# Side-chain changes in a minibinder directed at a Subtercola SMI1/KNR4 family protein

The target was an SMI1/KNR4 family protein from Subtercola, possibly a single domain of it, and the binder was a 63-residue miniprotein.

Target sequence: MDIVDEAVEVLRMVGVSLEAGLSESELRRIEGTFGFRFGPDHRDLLSRVLPLGKGWVDWRHDSDDEIRMRLDRHKDWVLSYVVENDVWGRTWGERPTSLFEAADIAMRHINTWPTLIPLYAHRYMPAEPTEPGAPVLSVHGLDTIFYGTNLAKYFLTEFRLMDWEPPADYGEDRKPPWSQLEFWFGEPDFW

Starting binder sequence: MAKYVLAYINGRLTEVELTDEGELRFNDKVFHAKRDDLEKDGYRVRTFYDEDGETIAFAFIRI

Structure prediction before any mutation:
Amino acid sequence: MDIVDEAVEVLRMVGVSLEAGLSESELRRIEGTFGFRFGPDHRDLLSRVLPLGKGWVDWRHDSDDEIRMRLDRHKDWVLSYVVENDVWGRTWGERPTSLFEAADIAMRHINTWPTLIPLYAHRYMPAEPTEPGAPVLSVHGLDTIFYGTNLAKYFLTEFRLMDWEPPADYGEDRKPPWSQLEFWFGEPDFW
Amino acid sequence: MAKYVLAYINGRLTEVELTDEGELRFNDKVFHAKRDDLEKDGYRVRTFYDEDGETIAFAFIRI
Repeated sequence: MDIVDEAVEVLRMVGVSLEAGLSESELRRIEGTFGFRFGPDHRDLLSRVLPLGKGWVDWRHDSDDEIRMRLDRHKDWVLSYVVENDVWGRTWGERPTSLFEAADIAMRHINTWPTLIPLYAHRYMPAEPTEPGAPVLSVHGLDTIFYGTNLAKYFLTEFRLMDWEPPADYGEDRKPPWSQLEFWFGEPDFW
Repeated sequence: MAKYVLAYINGRLTEVELTDEGELRFNDKVFHAKRDDLEKDGYRVRTFYDEDGETIAFAFIRI
């Protein structure tokens, strides 16, 4: 059974509210409006079903500004640490003394980060380029962890149909096999 | 006073409306403010939350 077939079956089994999947024209509008492309499993999921309810993104009915708030939520959370707690990335150079300048520099860097697309709650999947079988990440403020080694295992874990297991393929250093995900796990002392 | 302030929201510094009660109005929604402002670097910084308690914006209010 492929990953997305299983993922859809899990959502149906646990009773998540589902609408008909997004049409190709709806998917292209979203991708064009927000400037990204869904990774293949995420895109395939949304083409088959649109999950709705608390924690989900309503890609069809929410306004573009509401969706943009969800897309940017994890970055805004990081920026709050920059502003409130003087958090500063090691590669950002000297933090300026002006709060405005600090926030502006930080957001310029944060906006270059590889795109993560919200899936459910604080869980994200990478945008293209990525291969099928991409993991699901949990992003909480300054912390990023794997929350599922693929989409189906993520849903099984999230809805308590299996216990969370560490990714077997990533070894003890937790380095992912996808080069674009190295950003999220590659620098333990970045802050 | 100013009904509009500068705030970081949606990854950009944007001029946004405050209600008479000091809450943030954006796209016909009102977002609740954190009880206490942070005074920092010549600004009073107000943080705003959505219905789930997630930080969604902070405004820079000149002291």

The site was largely helical, spanning target residues from D65 to E84 and from L99 to N111, with a few nearby loop residues. All structures and binding effects were computed by a predictive model, and none was measured. Each step changed the template, meaning the best binder so far. The starting template had no reliable predicted placement on the target.

## The binder's first loop and strands

In the first step, N10→Q left predicted binding about the same. The glutamine, in a binder loop, lay against target R68, but the template offered no dependable pose for comparison. The change was not kept.

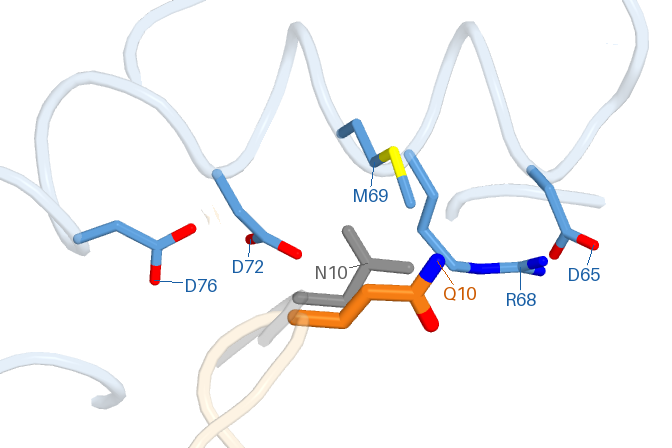
N10→Q with target D65, R68, M69, D72 and D76; in the close-ups the old side chain is gray, the new one orange and the target's residues blue. In every panel, a dashed line is a polar contact in that particular model; the description keeps to bonds found in a majority of the models.

With K40→L, in the fifth strand, the binder was predicted to bind worse. Neither version could be placed with confidence, so no contact explained the decline, and the lysine stayed.

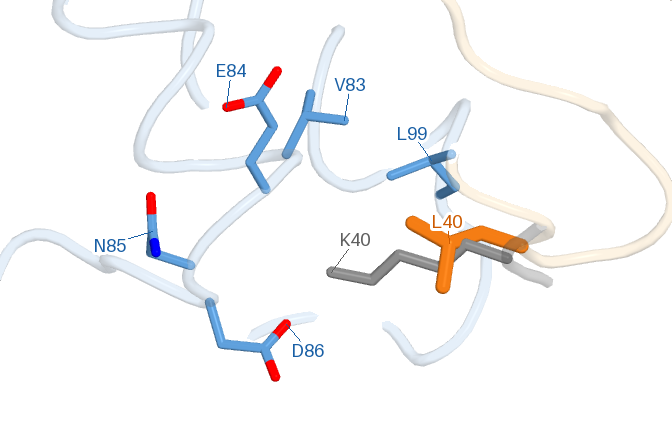
K40→L with target V83, E84, N85, D86 and L99.

The pair Y8→V/K29→D, in the first and fourth strands, made little difference to predicted binding. The valine rested on target M107 and the aspartate only grazed target M69. Neither change was carried forward.

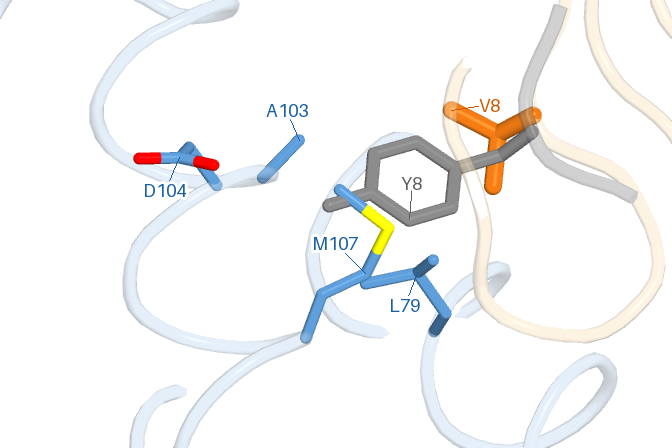
Y8→V with target L79, A103, D104 and M107.

L6→N also left the prediction essentially level. It put a polar amide in place of a hydrophobic side chain in the first strand, but the binder's placement remained uncertain, and the leucine was retained.

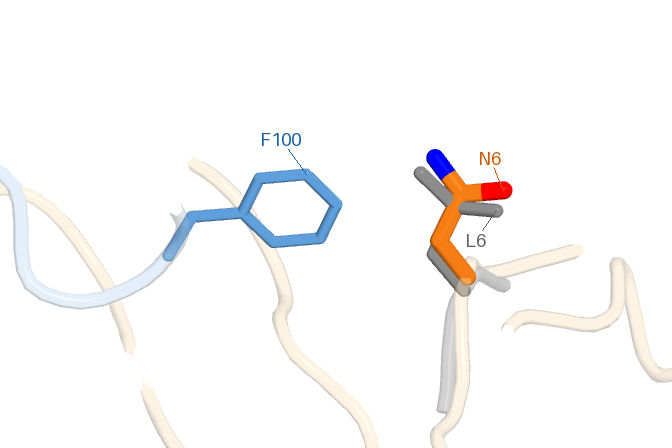
L6→N with target F100.

## The helical face around target D76

F58→L was predicted to bind far better and became the template. Where the phenylalanine version had lacked a settled pose, the leucine in the seventh strand packed against target L79, S80 and V83. A smaller, branched hydrophobic side chain probably fitted this mostly nonpolar patch more easily than a rigid ring, letting the strand approach the helix.

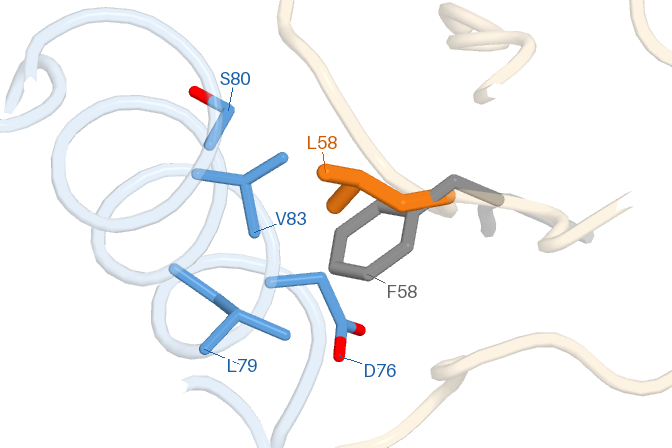
F58→L with target D76, L79, S80 and V83.

The next step, G11→A, was predicted to bind better and was also adopted. The loop glycine had made only backbone hydrogen bonds, to target D76 and N111. Alanine preserved these and added packing against target D72, K75 and M107. Its methyl group seemed to fill a small space without displacing the backbone.

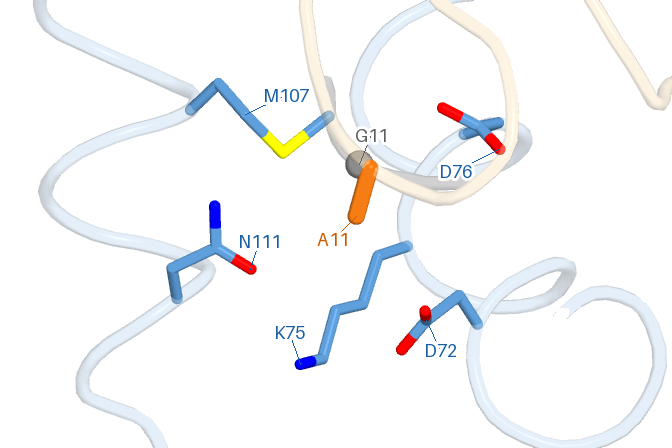
G11→A with target D72, K75, D76, M107 and N111.

## The flanks near target F100 and M69

Predicted binding hardly moved with Y43→F, in the sixth strand. Both rings lay on target F100, suggesting that the hydroxyl contributed little. Elsewhere, binder L6 gained contact with F100 and binder K34 lost a salt bridge to target E84. The template was unchanged.

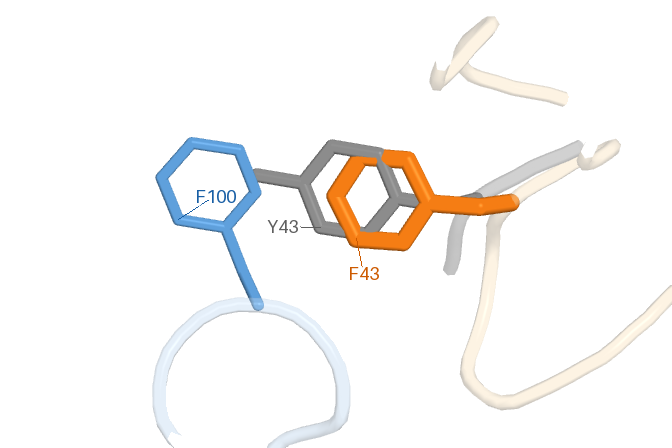
Y43→F with target F100.

N27→Q was likewise neutral in the prediction and was set aside. Either amide at this loop position packed against target D65, so the extra length found no new partner. Binder D41 lost its hydrogen bond to the backbone of target L99, at no evident cost.

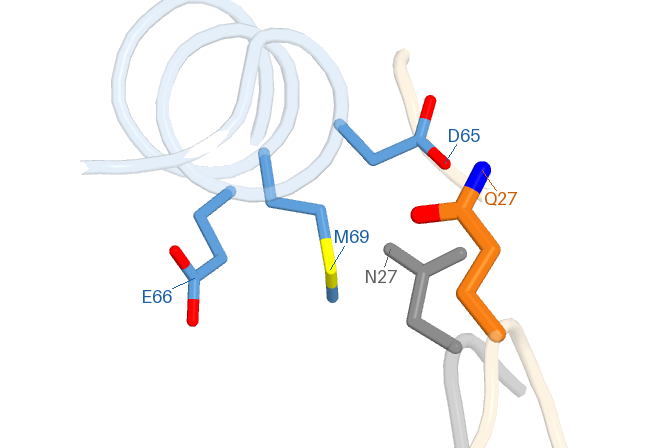
N27→Q with target D65, E66 and M69.

For F31→Y, in the fourth strand, the model predicted binding similar to the template's. Aromatic rings pair well with methionine, and both packed on target M69. The added hydroxyl made no new bond, and phenylalanine remained.

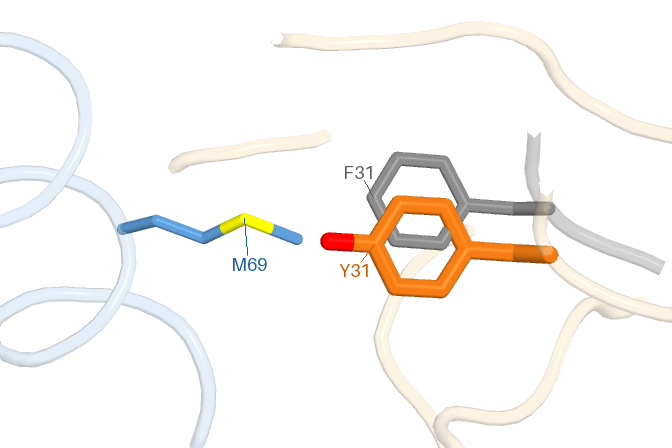
F31→Y with target M69.

## The binder's loops and seventh strand

A11→R was predicted to bind far worse and was rejected. The arginine formed a salt bridge with target D72 and packed on D72, M107 and N111, but it placed a positive charge near target K75, against which alanine had packed. The backbone hydrogen bond to target N111 survived, whereas binder residues 10 and 11 both lost theirs to target D76. The bulky, charged side chain probably pushed the loop out of position. New contacts from binder D52 and E54 to target R73, one a salt bridge, did not compensate.

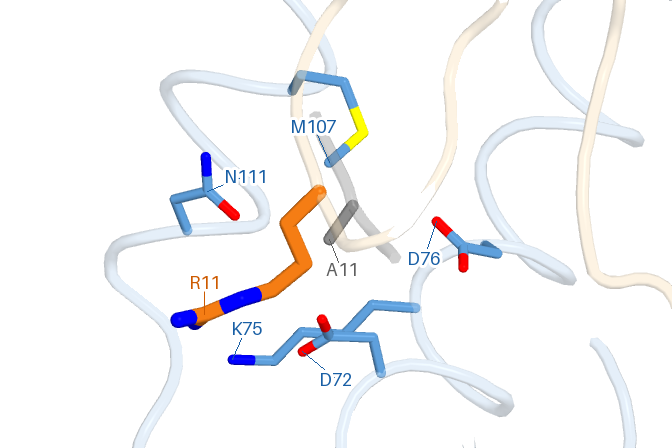
A11→R with target D72, K75, D76, M107 and N111.

Shortening a seventh-strand residue with I56→V had no clear effect on predicted binding. Isoleucine had packed on target R73, while valine only brushed target M69, R73 and D76. Binder I9 picked up contact with M69, and the salt bridge from binder K34 to target E84 disappeared. Close packing at position 56 appeared dispensable, and the change was not kept.

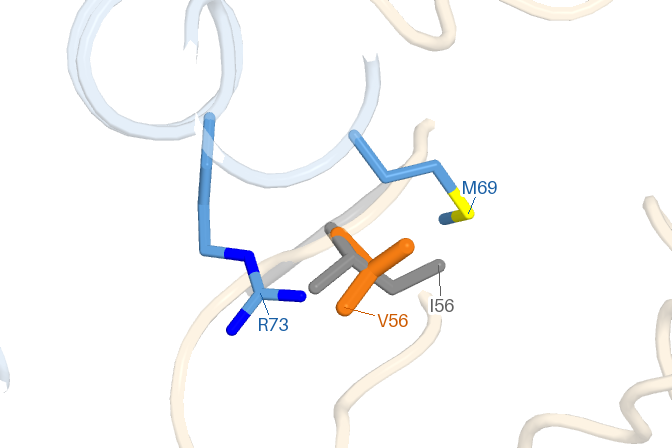
I56→V with target M69 and R73.

D41→E was predicted to bind about as well as the template, which stayed in place. Both loop carboxylates accepted a hydrogen bond from the backbone of target L99, although the longer one packed on target S98 instead of L99. Binder contacts around target W77 were reshuffled, binder K29 reached target M69, and binder D50 lost its salt bridge to target R73, with no net effect.

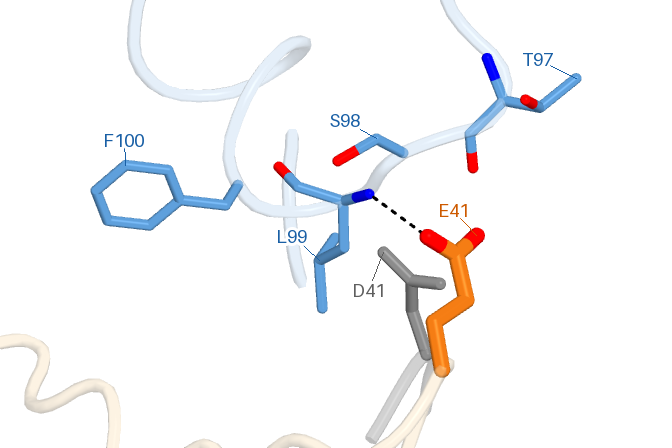
D41→E with target T97, S98, L99 and F100.

## Loops facing target R68 and W77

Together, N10→Q/E54→K produced no appreciable shift in predicted binding. Glutamine kept the asparagine's packing on target R68 and M69 and its backbone hydrogen bond to target D76, and it added a bond to the backbone of target D65. Lysine still lay on target W77 but lacked the glutamate's hydrogen bond to target H122. A gain and a loss may have cancelled, or both may have been minor. Neither change was adopted.

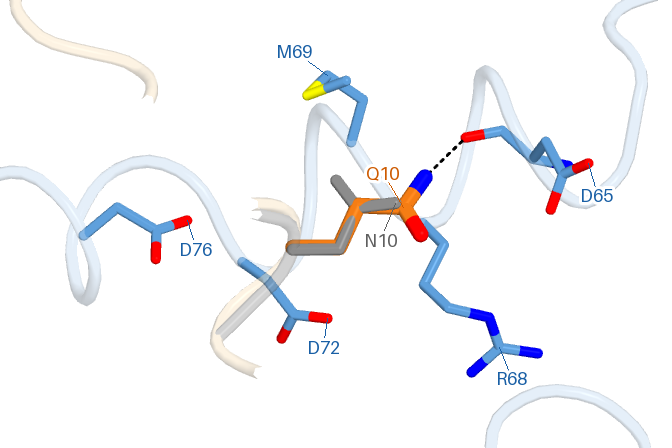
N10→Q with target D65, R68, M69, D72 and D76.

The binder carrying N10→H was predicted to bind worse and was dropped. Histidine retained the contact with target M69 and the backbone bond to target D76 but no longer packed on target R68. The stiff ring may have fitted less well beside that arginine than either amide. A new hydrogen bond from binder N27 to target D65 did not offset the loss.

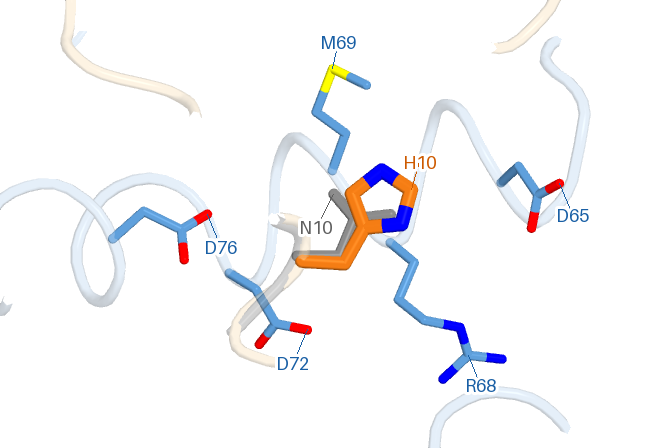
N10→H with target D65, R68, M69, D72 and D76.

N10→M gave a prediction on a par with the template, so asparagine stayed. Methionine packed on target D65 as well as R68 and M69, and the backbone bond to target D76 persisted. The position therefore seemed to tolerate polar or nonpolar side chains without a ring.

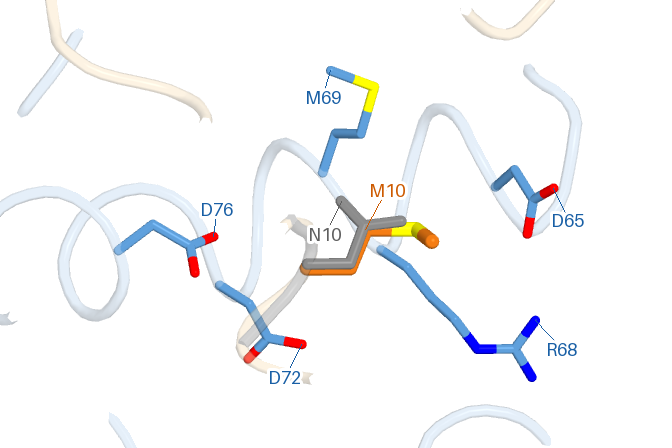
N10→M with target D65, R68, M69, D72 and D76.

With L38→V/T55→F, the binder was predicted to bind better, and both changes entered the template. In the fifth strand, valine gave up the leucine's contact with target V83 but stayed against target E84. At loop position 55, threonine had packed only on target W77, whereas phenylalanine covered D76, W77 and S80. Around target E84, binder R35 replaced K34 as the salt-bridge partner, K40 gained packing and T47 lost a hydrogen bond. Binder K40 also no longer sat near the like charge of target R95, and binder L6 met target F100. Broader aromatic packing and a better charge arrangement were both plausible causes, but neither change was tested alone.

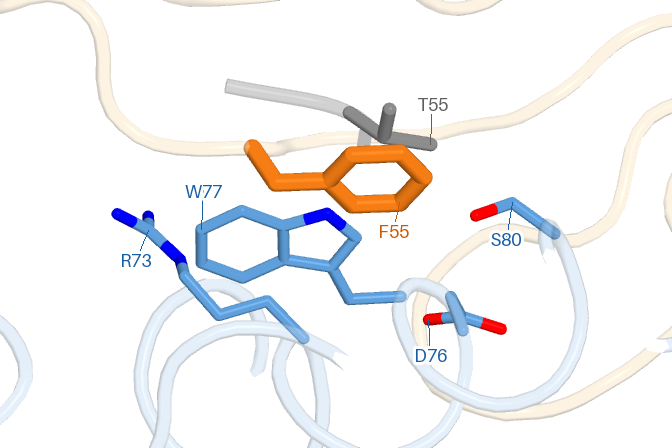
T55→F with target R73, D76, W77 and S80.

## What the target wants from a binder

The best design carried G11→A/L38→V/T55→F/F58→L. It was predicted to bind far better than the starting binder, with a confidently modelled interface.

Final binder sequence: MAKYVLAYINARLTEVELTDEGELRFNDKVFHAKRDDVEKDGYRVRTFYDEDGEFIALAFIRI

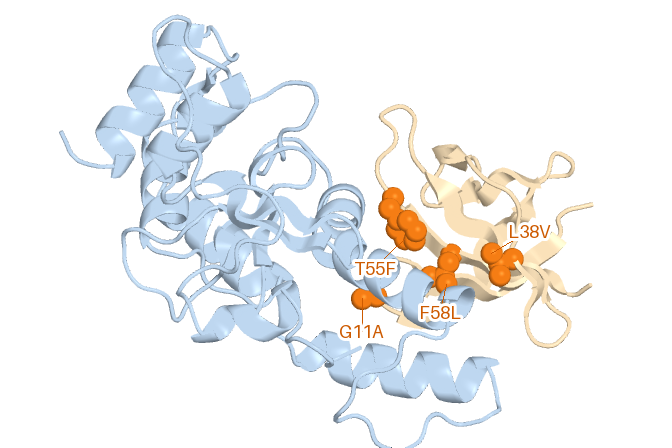
The whole final complex, with the target in pale blue, the binder in pale orange and the side chains that differ from the start as orange spheres.

The predictions favored hydrophobic coverage of the target's helices, most clearly leucine rather than phenylalanine at binder position 58, against target L79, S80 and V83. In the best design, binder Y8 lay on target L79, A103 and M107, while binder L6, L13, Y43 and F60 gathered around target F100. Binder F26 and F31 covered target M69. Phenylalanine at 55, against target W77, was favored in combination with valine at 38.

The predictions also favored a close-fitting loop at binder positions 10 and 11, with both backbones hydrogen-bonded to target D76. Alanine suited position 11, and asparagine, glutamine or methionine suited position 10. Around this core, binder R35, K40, D50 and D52 formed salt bridges with target E84, D86, R73 and K54, respectively, although the bridges to E84 and R73 could be lost with little predicted effect.

The changes to avoid, by these predictions, were a large positive residue at 11 beside target K75, histidine at 10 and, on weaker evidence, leucine at 40. Conservative changes at 27, 31, 41, 43 and 56 offered no predicted gain.